# Nanobody replacements against a DUF4402 domain-containing protein

A glutamate sits on a strand of this target, a DUF4402 domain-containing protein from Pseudomonadota, right beside the starting nanobody's CDR2. CDR3 paired backbone to backbone with another strand.

Target sequence: MKNLIRVGAAGTAMVIAMGLSPAAMAAATANSNATVEILKPIQLENISGLDFGAIAVNTAGTIALSTDNVANCTGGIVCTGTTQISEFRVFNGTAGKTVTITMPNNLDLVSTAAVNPASPTAAEKVELSNFTTNAASRSVTVNGNTATVREVTLSNNAAAEANFKLGGTLNFDGSEAAGTYNGTFGVTVEYS

Starting nanobody: QVQLVQSGGGLVQAGGSLRLSCAASVRISDINNMGWYRQAPGKQRELVADITSRGITNYADSGKGRFTISRDNAKNTVYLQMNRLKPEDTAVYYCHATINIGLLIEAWGQGTQVTVSS

Modelled complex:
């Protein structure tokens, strides 16, 4: 006569043990996958600088140097001398990956004869602008604005490399003093 | 976001003048190029004039000698002075800007109608 006796358990523990399997209260398990791709750090070197050669400035004008090292001179500019396009090599990356190029901003080239090179006069500087490249481009949207991305694809081999070239335009107002003009510009690359 | 707000424009008799203004939401000294394009009905949008952050100007042949682009860094504004207007100058004029901060960012103004009556 023990139907009224709850021996060794409080309440429904006997019912769970007798009527419901402990498996009905078991934790639920689901699996997920974790994945990572590790890329080799890319390296960048400058192969050649941008050299517009020699010019005579009679009046305002421009020299545009294409990525094919073809000079186009306009206005009062007479262009001569040997030119050189700027070239860069991306290398030591992960084969077949795409790399995004950050192009330089406009800058001034400053005369080596400038009295104060940090604050050159108009006659002591010339604007370098309109950088171009033979790298591929595609359009994207950034914060509601259209943007252009410039890219190269690394070779599908151990070198994992790509070259790209930069051209640009010098803008002369006609007041520039004779002499040699220099400047430094930078390019940055990163995996896309 | 780079935003360009245009003002100016309207109806003018042939031979008259208008000045268009474009105010930028960022300092225009930080913008690589600013300028105007125009689009007449049924035609492609075409460059009219642009100016670099250093003040170098470029003009399309259609407005060369009649149009002047200028900038005022203190007012953060670029202007297009249009003189000796012709009926052929009738179009919607759009301010345009480019910024190179790794990507080449483009922004467009809302457009303003210029109508030149004969």
């Amino acid at each position: 006569m023990k139907n009224l006796i709850r021996v060794g358990a409080a309440g429904t523990a006997m019912v769970i043990a007798m009527g419901l399997s402990p498996a009905a209260m078991a934790a639920a398990t689901a699996n997920s996958n974790a994945t990572v791709e590790i890329l080799k750090p890319i390296q960048l070197e400058n192969i050649s600088g941008l050299d517009f050669g020699a010019i005579a400035v009679n009046t305002a004008g421009t020299i545009a140097l294409s990525t094919d090292n073809v000079a186009n001179c306009t206005g009062g500019i007479v262009c001569t001398g040997t030119t050189q396009i700027s070239e860069f090599r991306v290398f030591n990356g992960t084969a077949g990956k795409t790399v995004t190029i950050t192009m330089p901003n406009n800058l001034d080239l400053v005369s080596t004869a400038a009295v104060n090179p940090a604050s050159p006069t108009a006659a002591e500087k010339v604007e370098l602008s309109n950088f171009t490249t033979n790298a591929a481009s595609r359009s994207v949207t950034v914060n509601g604005n259209t943007a252009t991305v410039r890219e190269v694809t690394l070779s599908n081999n151990a070198a994992a490399e790509a070259n790209f070239k930069l051209g640009g335009t010098l803008n002369f107002d006609g007041s520039e003093a004779a002499g040699t003009y220099n400047g430094t510009f930078g390019v940055t690359v990163e995996y896309s | 976001q780079v935003q360009l707000v245009q003002s100016g424009g309207g109806l003018v008799q042939a031979g008259g003048s208008l000045r268009l203004s474009c105010a930028a939401s960022v300092r225009i000294s930080d913008i690589n190029n600013m300028g105007w394009y125009r689009q007449a009905p049924g035609k492609q949008r075409e460059l009219v004039a642009d100016i670099t952050s250093r003040g170098i100007t470029n003009y399309a042949d259609s407005g060369k000698g009649r149009f002047t682009i200028s900038r005022d860094n203190a007012k953060n504004t670029v202007y297009l002075q249009m003189n000796r207007l012709k009926p052929e100058d009738t179009a919607v004029y759009y301010c345009h800007a480019t910024i190179n901060i790794g990507l080449l960012i483009e922004a467009w103004g809302q457009g303003t109608q210029v109508t030149v009556s004969s």

Nothing here was measured: the structures were computed, and every effect on binding was judged from the modelled interface. Numbering is sequential along each chain and follows no antibody scheme. All replacements were in the nanobody, and each variant was compared with the parent, the best design up to that point.

## L103R and E106M

In CDR3, Leu103 lay against target Ala147 and Val149, while Glu106 paired its backbone with target Thr146. Predicted affinity was lower. The variant could not be placed reliably; a charge on that nonpolar patch may have been unwelcome, but neither replacement was tested alone.

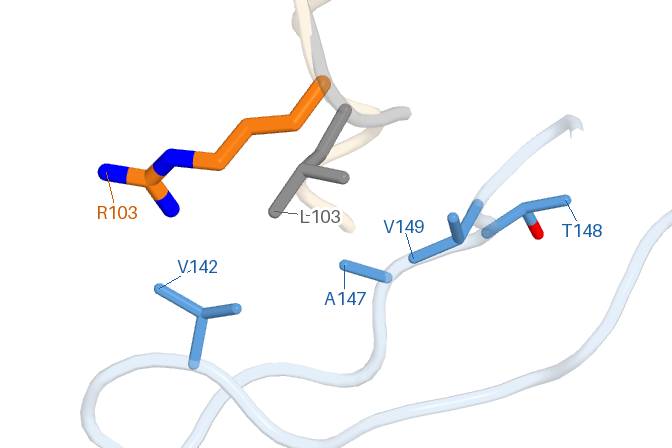
L103R laid onto the parent's pose, with the old side chain gray, the new one orange, and target residues including Ala147 and Val149 blue. Throughout, dashed lines are the polar contacts of just the one model drawn; the discussion ignores those that don't recur across predictions.

## T52L and R54G

In CDR2, Thr52 hydrogen-bonded to target Glu127, and Arg54 touched that glutamate while forming a salt bridge with target Asp108. The pair gave a large predicted gain and was carried forward.

Leu52 rested against target Glu127 and Asn171, and the Gly54 backbone bonded to Glu127. In CDR1, Asn32 gained hydrogen bonds to target Asn105 and Asn106, and Asn33 to target Asn130. Better seating of both loops probably outweighed the lost salt bridge.

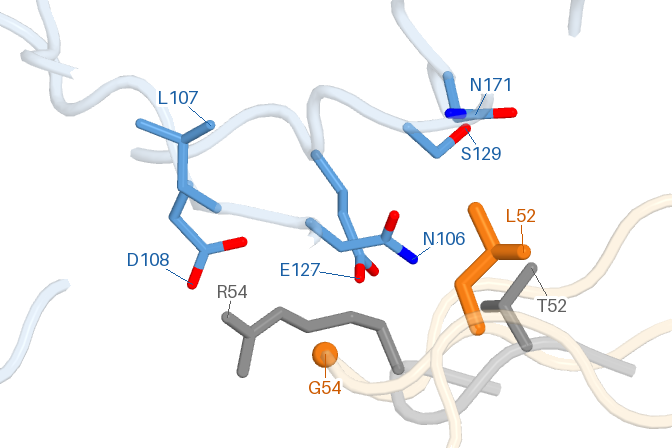
T52L and R54G near target Asp108, Glu127 and Asn171.

## I101T

Ile101 in CDR3 had no consistent contact with the target. Predicted binding was improved, and this variant became the parent. Thr101 found no consistent partner either, so the contacts do not explain the gain.

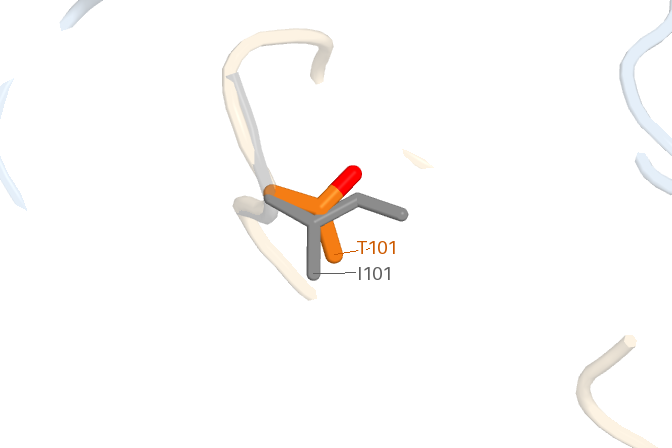
I101T, with no target residue near enough to draw.

## L52G and I56T

Both old CDR2 residues touched target Glu127 and Asn171, and Ile56 also reached Phe172 and Asp173. This variant was a much poorer predicted binder. Gly52 only grazed Glu127, Thr56 kept just Asn171, and CDR1 lost hydrogen bonds. The smaller residues likely left the surface poorly covered.

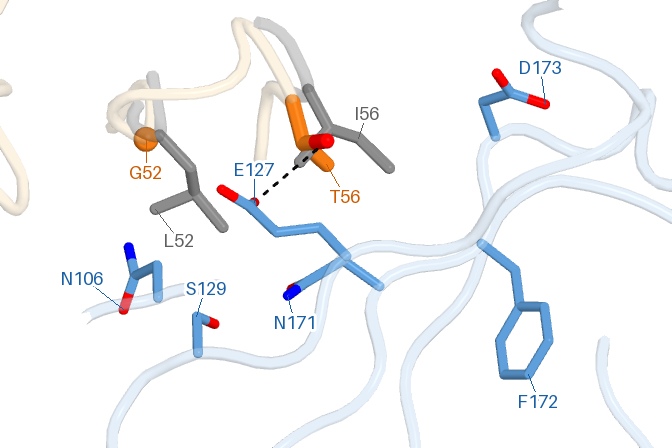
L52G and I56T beside target Glu127, Asn171, Phe172 and Asp173.

## G102V

The backbone of Gly102 in CDR3 hydrogen-bonded to target Thr102. Predicted binding was essentially unchanged, so the parent stayed. Valine traded that bond for glancing contact with target Thr100, Ile101, Thr102 and Glu190, while binder Asn32 and Ile105 lost contacts. These changes apparently mattered little overall.

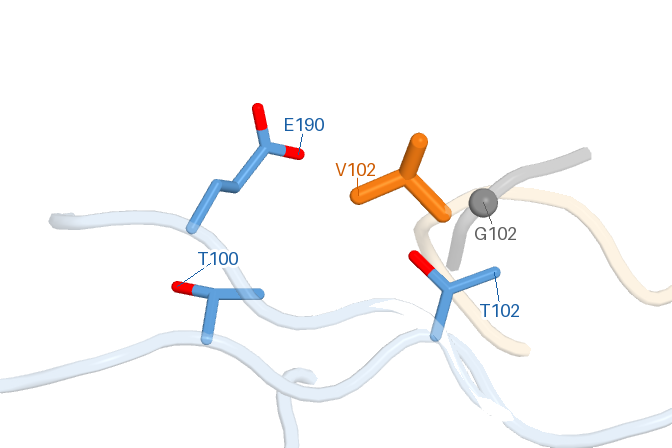
G102V near target Thr100, Thr102 and Glu190.

## L103D and L104N

Leu103 covered target Ala147 and Val149, and its CDR3 neighbor Leu104 paired with the backbone of target Thr148. A large predicted loss followed, with no dependable binding geometry. As with Arg103, a charge facing nonpolar residues is a plausible cause, though Asn104 may have contributed.

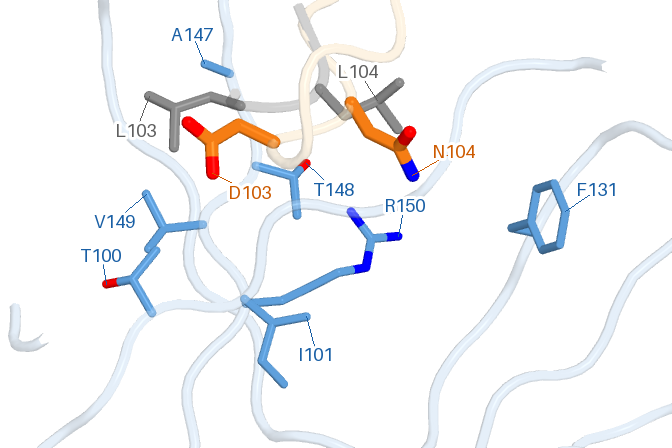
L103D and L104N laid onto the parent's pose beside target Ala147, Thr148 and Val149.

## L52T

This replacement restored the starting threonine where Leu52 lay against target Glu127 and Asn171. Predicted affinity was far lower.

Thr52 hydrogen-bonded to Glu127 but no longer reached Asn171. CDR1 lost bonds to target Asn106, although binder Ser53 gained one. Leucine's bulk seemed worth more than a polar bond, suggesting that T52L had contributed much of the earlier gain.

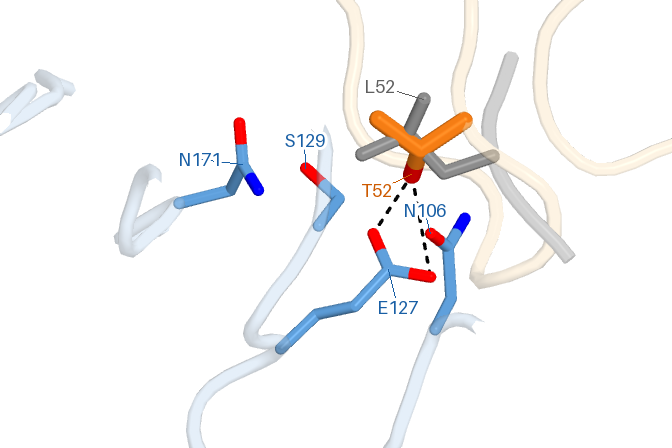
L52T among target Asn106, Glu127, Ser129 and Asn171.

## I56R and G102V

Ile56 touched target Glu127, Asn171, Phe172 and Asp173, while Gly102 bonded to target Thr102. The combination was predicted to improve binding, and both replacements were kept.

Arg56 formed salt bridges with target Asp173 and Glu176 and hydrogen bonds to the target backbone at Lys125 and Asn171. The backbones of binder Gly55 and Arg56 also bonded to Glu127. Val102 again made only glancing contact and had been neutral alone, so the gain probably came from arginine complementing this acidic patch.

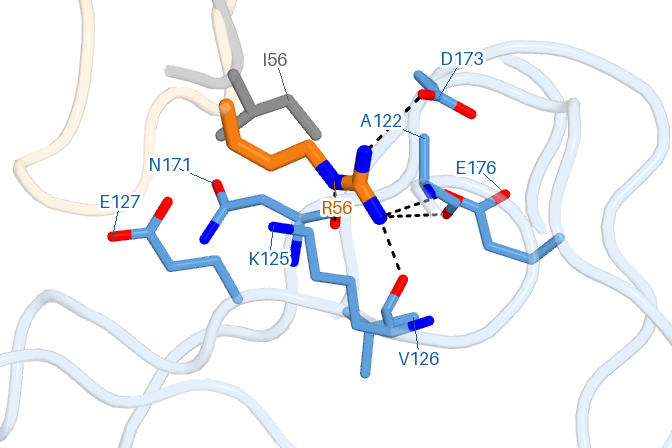
I56R with target Lys125, Glu127, Asn171, Diacid residues Asp173 and Glu176.

## L52I

In the new parent, Leu52 nestled against target Glu127, Ser129 and Asn171. Its isomer was predicted to impair binding severely. Ile52 touched the same residues, though binder Asn32 lost its bond to the backbone of target Asn106. Branching nearer the backbone may fit poorly, but the contacts hardly explain so large an effect.

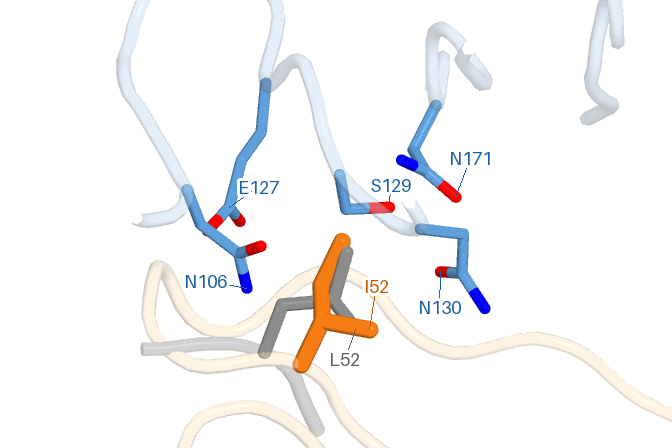
L52I beside target Glu127, Ser129 and Asn171.

## L52Q and G55N

Both CDR2 positions met target Glu127, Leu52 by packing and Gly55 through a backbone hydrogen bond. Predicted binding was reduced. Gln52 bonded to target Asn106 but left Asn171, and Asn55 merely brushed Glu127. Binder Asn32, Asn33 and Ser53 lost hydrogen bonds too, suggesting a disturbed network.

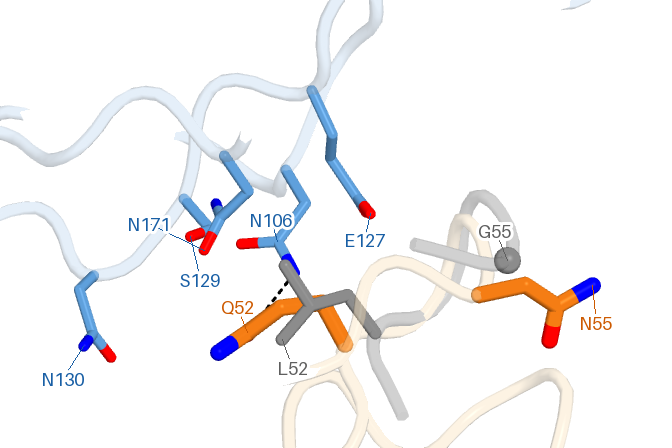
L52Q and G55N near target Asn106, Glu127 and Ser129.

## L52T and R56T

Leu52 and Arg56 both contacted target Glu127 and Asn171, with the arginine also bridging to Asp173 and Glu176. The result was a large predicted loss. Each threonine hydrogen-bonded to Glu127, but the salt bridges and leucine packing disappeared. L52T had already been costly alone, so the share due to R56T is unclear.

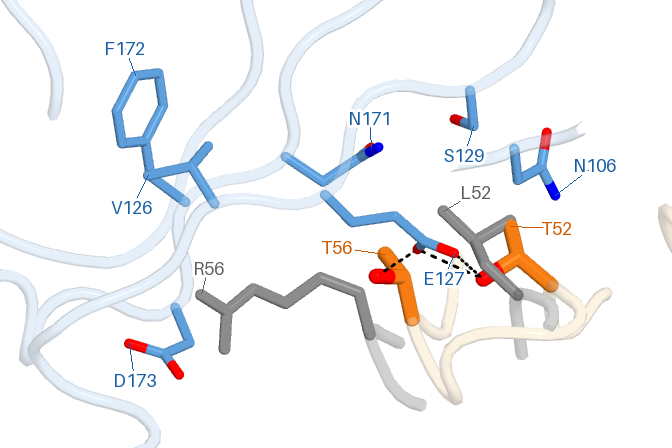
L52T and R56T with target Glu127, Asn171 and Asp173.

## S53N and G54R

In CDR2, Ser53 hydrogen-bonded to target Asn106 and Glu127, and the Gly54 backbone to Glu127. Predicted affinity stayed about level, and the parent was retained. Both backbones still bonded to Glu127, and Arg54 regained the salt bridge with target Asp108, perhaps offsetting the loss of serine's side-chain bonds.

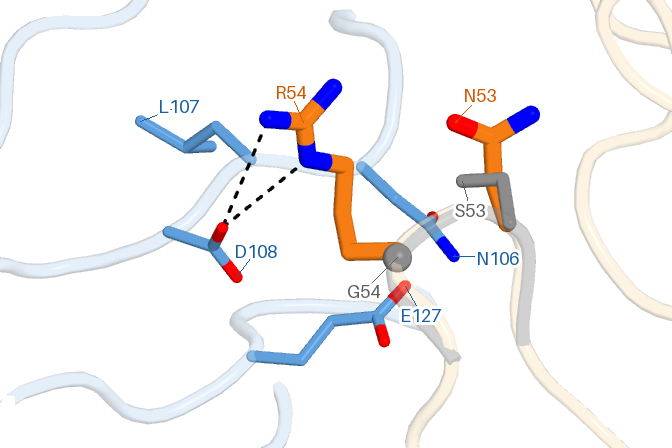
S53N and G54R near target Asn106, Asp108 and Glu127.

## L52R

Arginine replaced the leucine lying against target Glu127, Ser129 and Asn171. Predicted binding was sharply reduced. Arg52 formed a salt bridge with Glu127 and bonded to Asn171, but binder Ser53 and Gly54 lost their backbone bonds to Glu127. The long side chain probably disrupted the loop's fit despite its complementary charge.

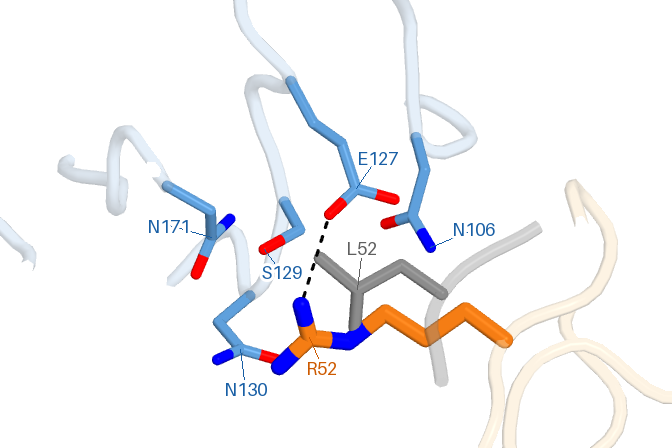
L52R among target Glu127, Ser129 and Asn171.

## R56N and A107T

Arg56 paired with target Asp173 and Glu176, whereas Ala107 in CDR3 scarcely reached target Asn145. The variant was a far poorer predicted binder. Asn56 kept bonds to target Glu127 and Asn171 but made no salt bridges. Thr107 bonded to Asn145, while binder Val2 and Gly55 lost backbone bonds. The missing charge is a likely contributor, though it was not isolated.

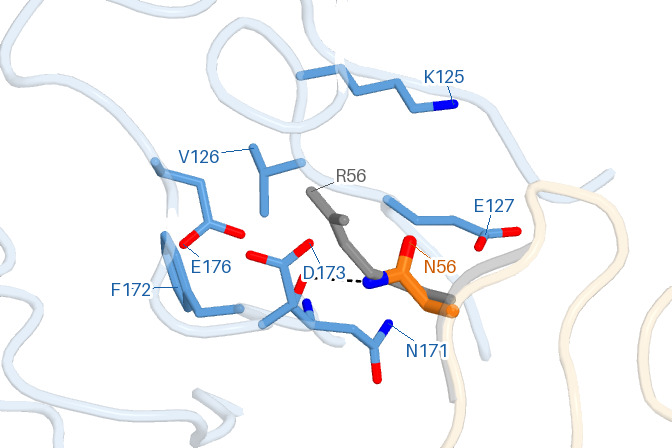
R56N near target Asn171, Asp173 and Glu176.

## G55H and R56H

Gly55 and Arg56 both bonded to target Glu127 through their backbones, with the arginine side chain extending to the acidic patch. The histidines brought a predicted loss. Those backbone bonds survived, and His56 touched the same residues as Ile56 once had. A mostly neutral ring presumably could not replace the salt bridges.

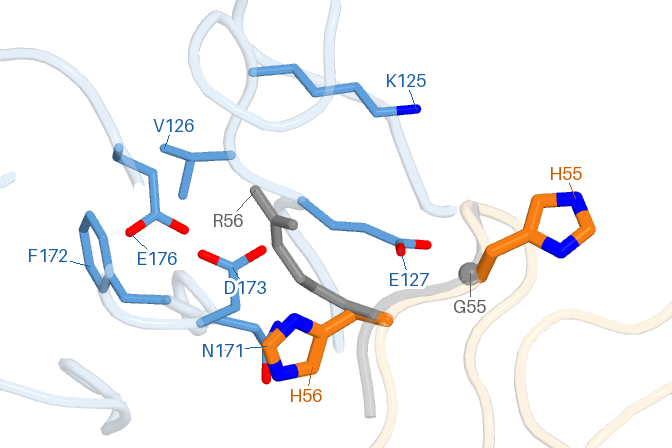
G55H and R56H beside target Glu127, Asn171, Phe172 and Asp173.

## N33Y

Asn33 in CDR1 hydrogen-bonded to target Asn106. Tyrosine was predicted to impair binding. It made no lasting contact, and binder Asn32 lost its bond to the Asn106 backbone, so the compact amide seemed a better fit.

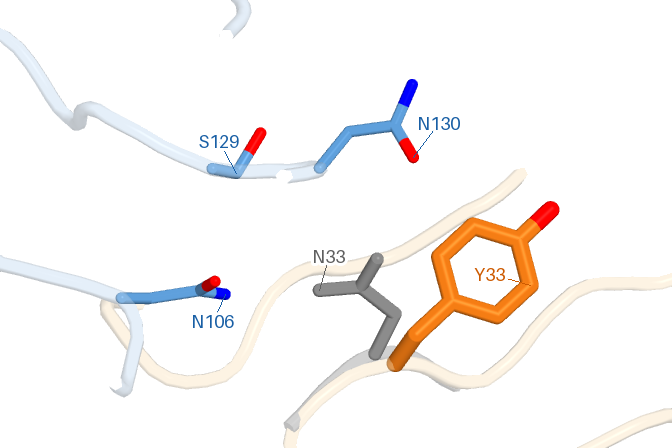
N33Y near target Asn106, Ser129 and Asn130.

## R56K and N58L

In CDR2, Arg56 engaged both the acidic patch and the target backbone, while Asn58 hydrogen-bonded to target Asn171. Predicted affinity was much lower.

Lys56 kept the salt bridges but lost the bonds to the backbone of target Lys125 and Asn171. Leu58 only skimmed target Thr62 and Asn171. Positive charge was apparently insufficient without these hydrogen bonds, although either replacement could have dominated.

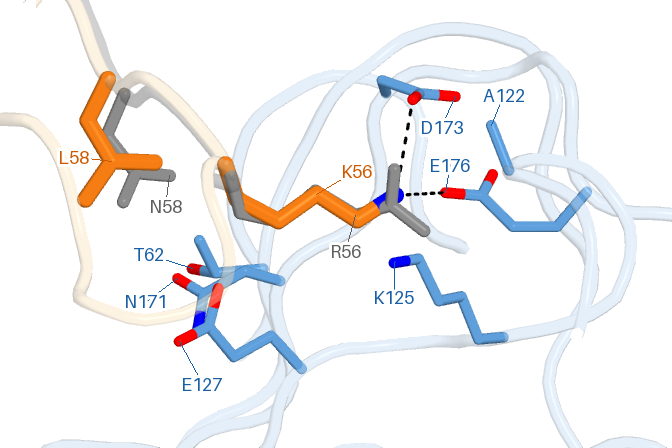
R56K and N58L with target Thr62, Asn171, Asp173 and Glu176.

## N32K

Asn32 in CDR1 hydrogen-bonded to both the side chain and backbone of target Asn106. With lysine, predicted binding was reduced. Lys32 kept its own backbone bond to Asn106 and reached the backbone of target Pro104, but probably could not match an amide that both donates and accepts hydrogen bonds.

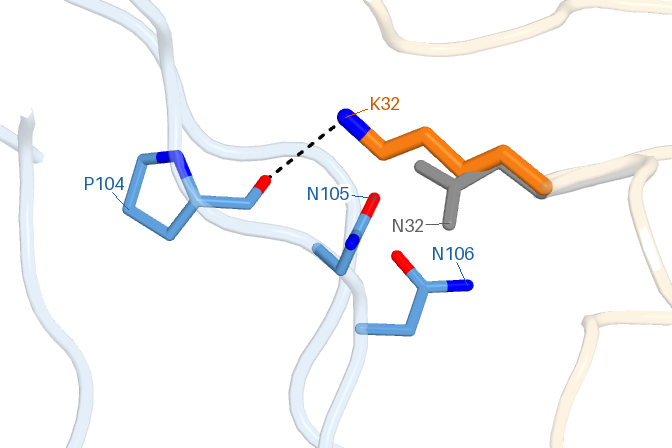
N32K beside target Pro104, Asn105 and Asn106.

## T52L, R54G, I56R, I101T and G102V together

The best design carried these five replacements. It was a far better predicted binder than the start, with a confidently modelled interface.

Final sequence: QVQLVQSGGGLVQAGGSLRLSCAASVRISDINNMGWYRQAPGKQRELVADILSGGRTNYADSGKGRFTISRDNAKNTVYLQMNRLKPEDTAVYYCHATINTVLLIEAWGQGTQVTVSS

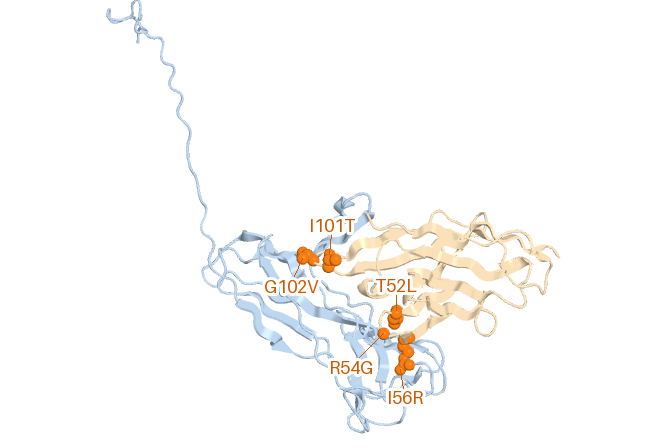
The final complex, with the target pale blue, the nanobody pale orange and side chains that differ from the start as orange spheres.

## What this target wants from a binder

The predictions favor a CDR2 whose backbone at positions 53 to 56 hydrogen-bonds to target Glu127. Position 52 is best served by leucine: threonine, isoleucine and arginine each brought a large predicted loss. Position 56 favors arginine, which reaches target Asp173 and Glu176 while bonding to nearby backbone. Every variant that removed it fared worse, though each carried a second replacement.

Small polar side chains complete the modelled network, with binder Asn32 and Asn33 facing target Asn106, and binder Asn58 facing target Asn171. In CDR3, the predictions favor keeping the backbone pairing with target Thr146 and Thr148 and a nonpolar Leu103 over target Ala147 and Val149. Threonine is preferred to isoleucine at binder position 101 for no evident reason, while positions 53, 54 and 102 allow some variation. They argue against bulky CDR1 replacements, probably against charge at 103, and against trading the fit of Leu52 for a new hydrogen bond or salt bridge.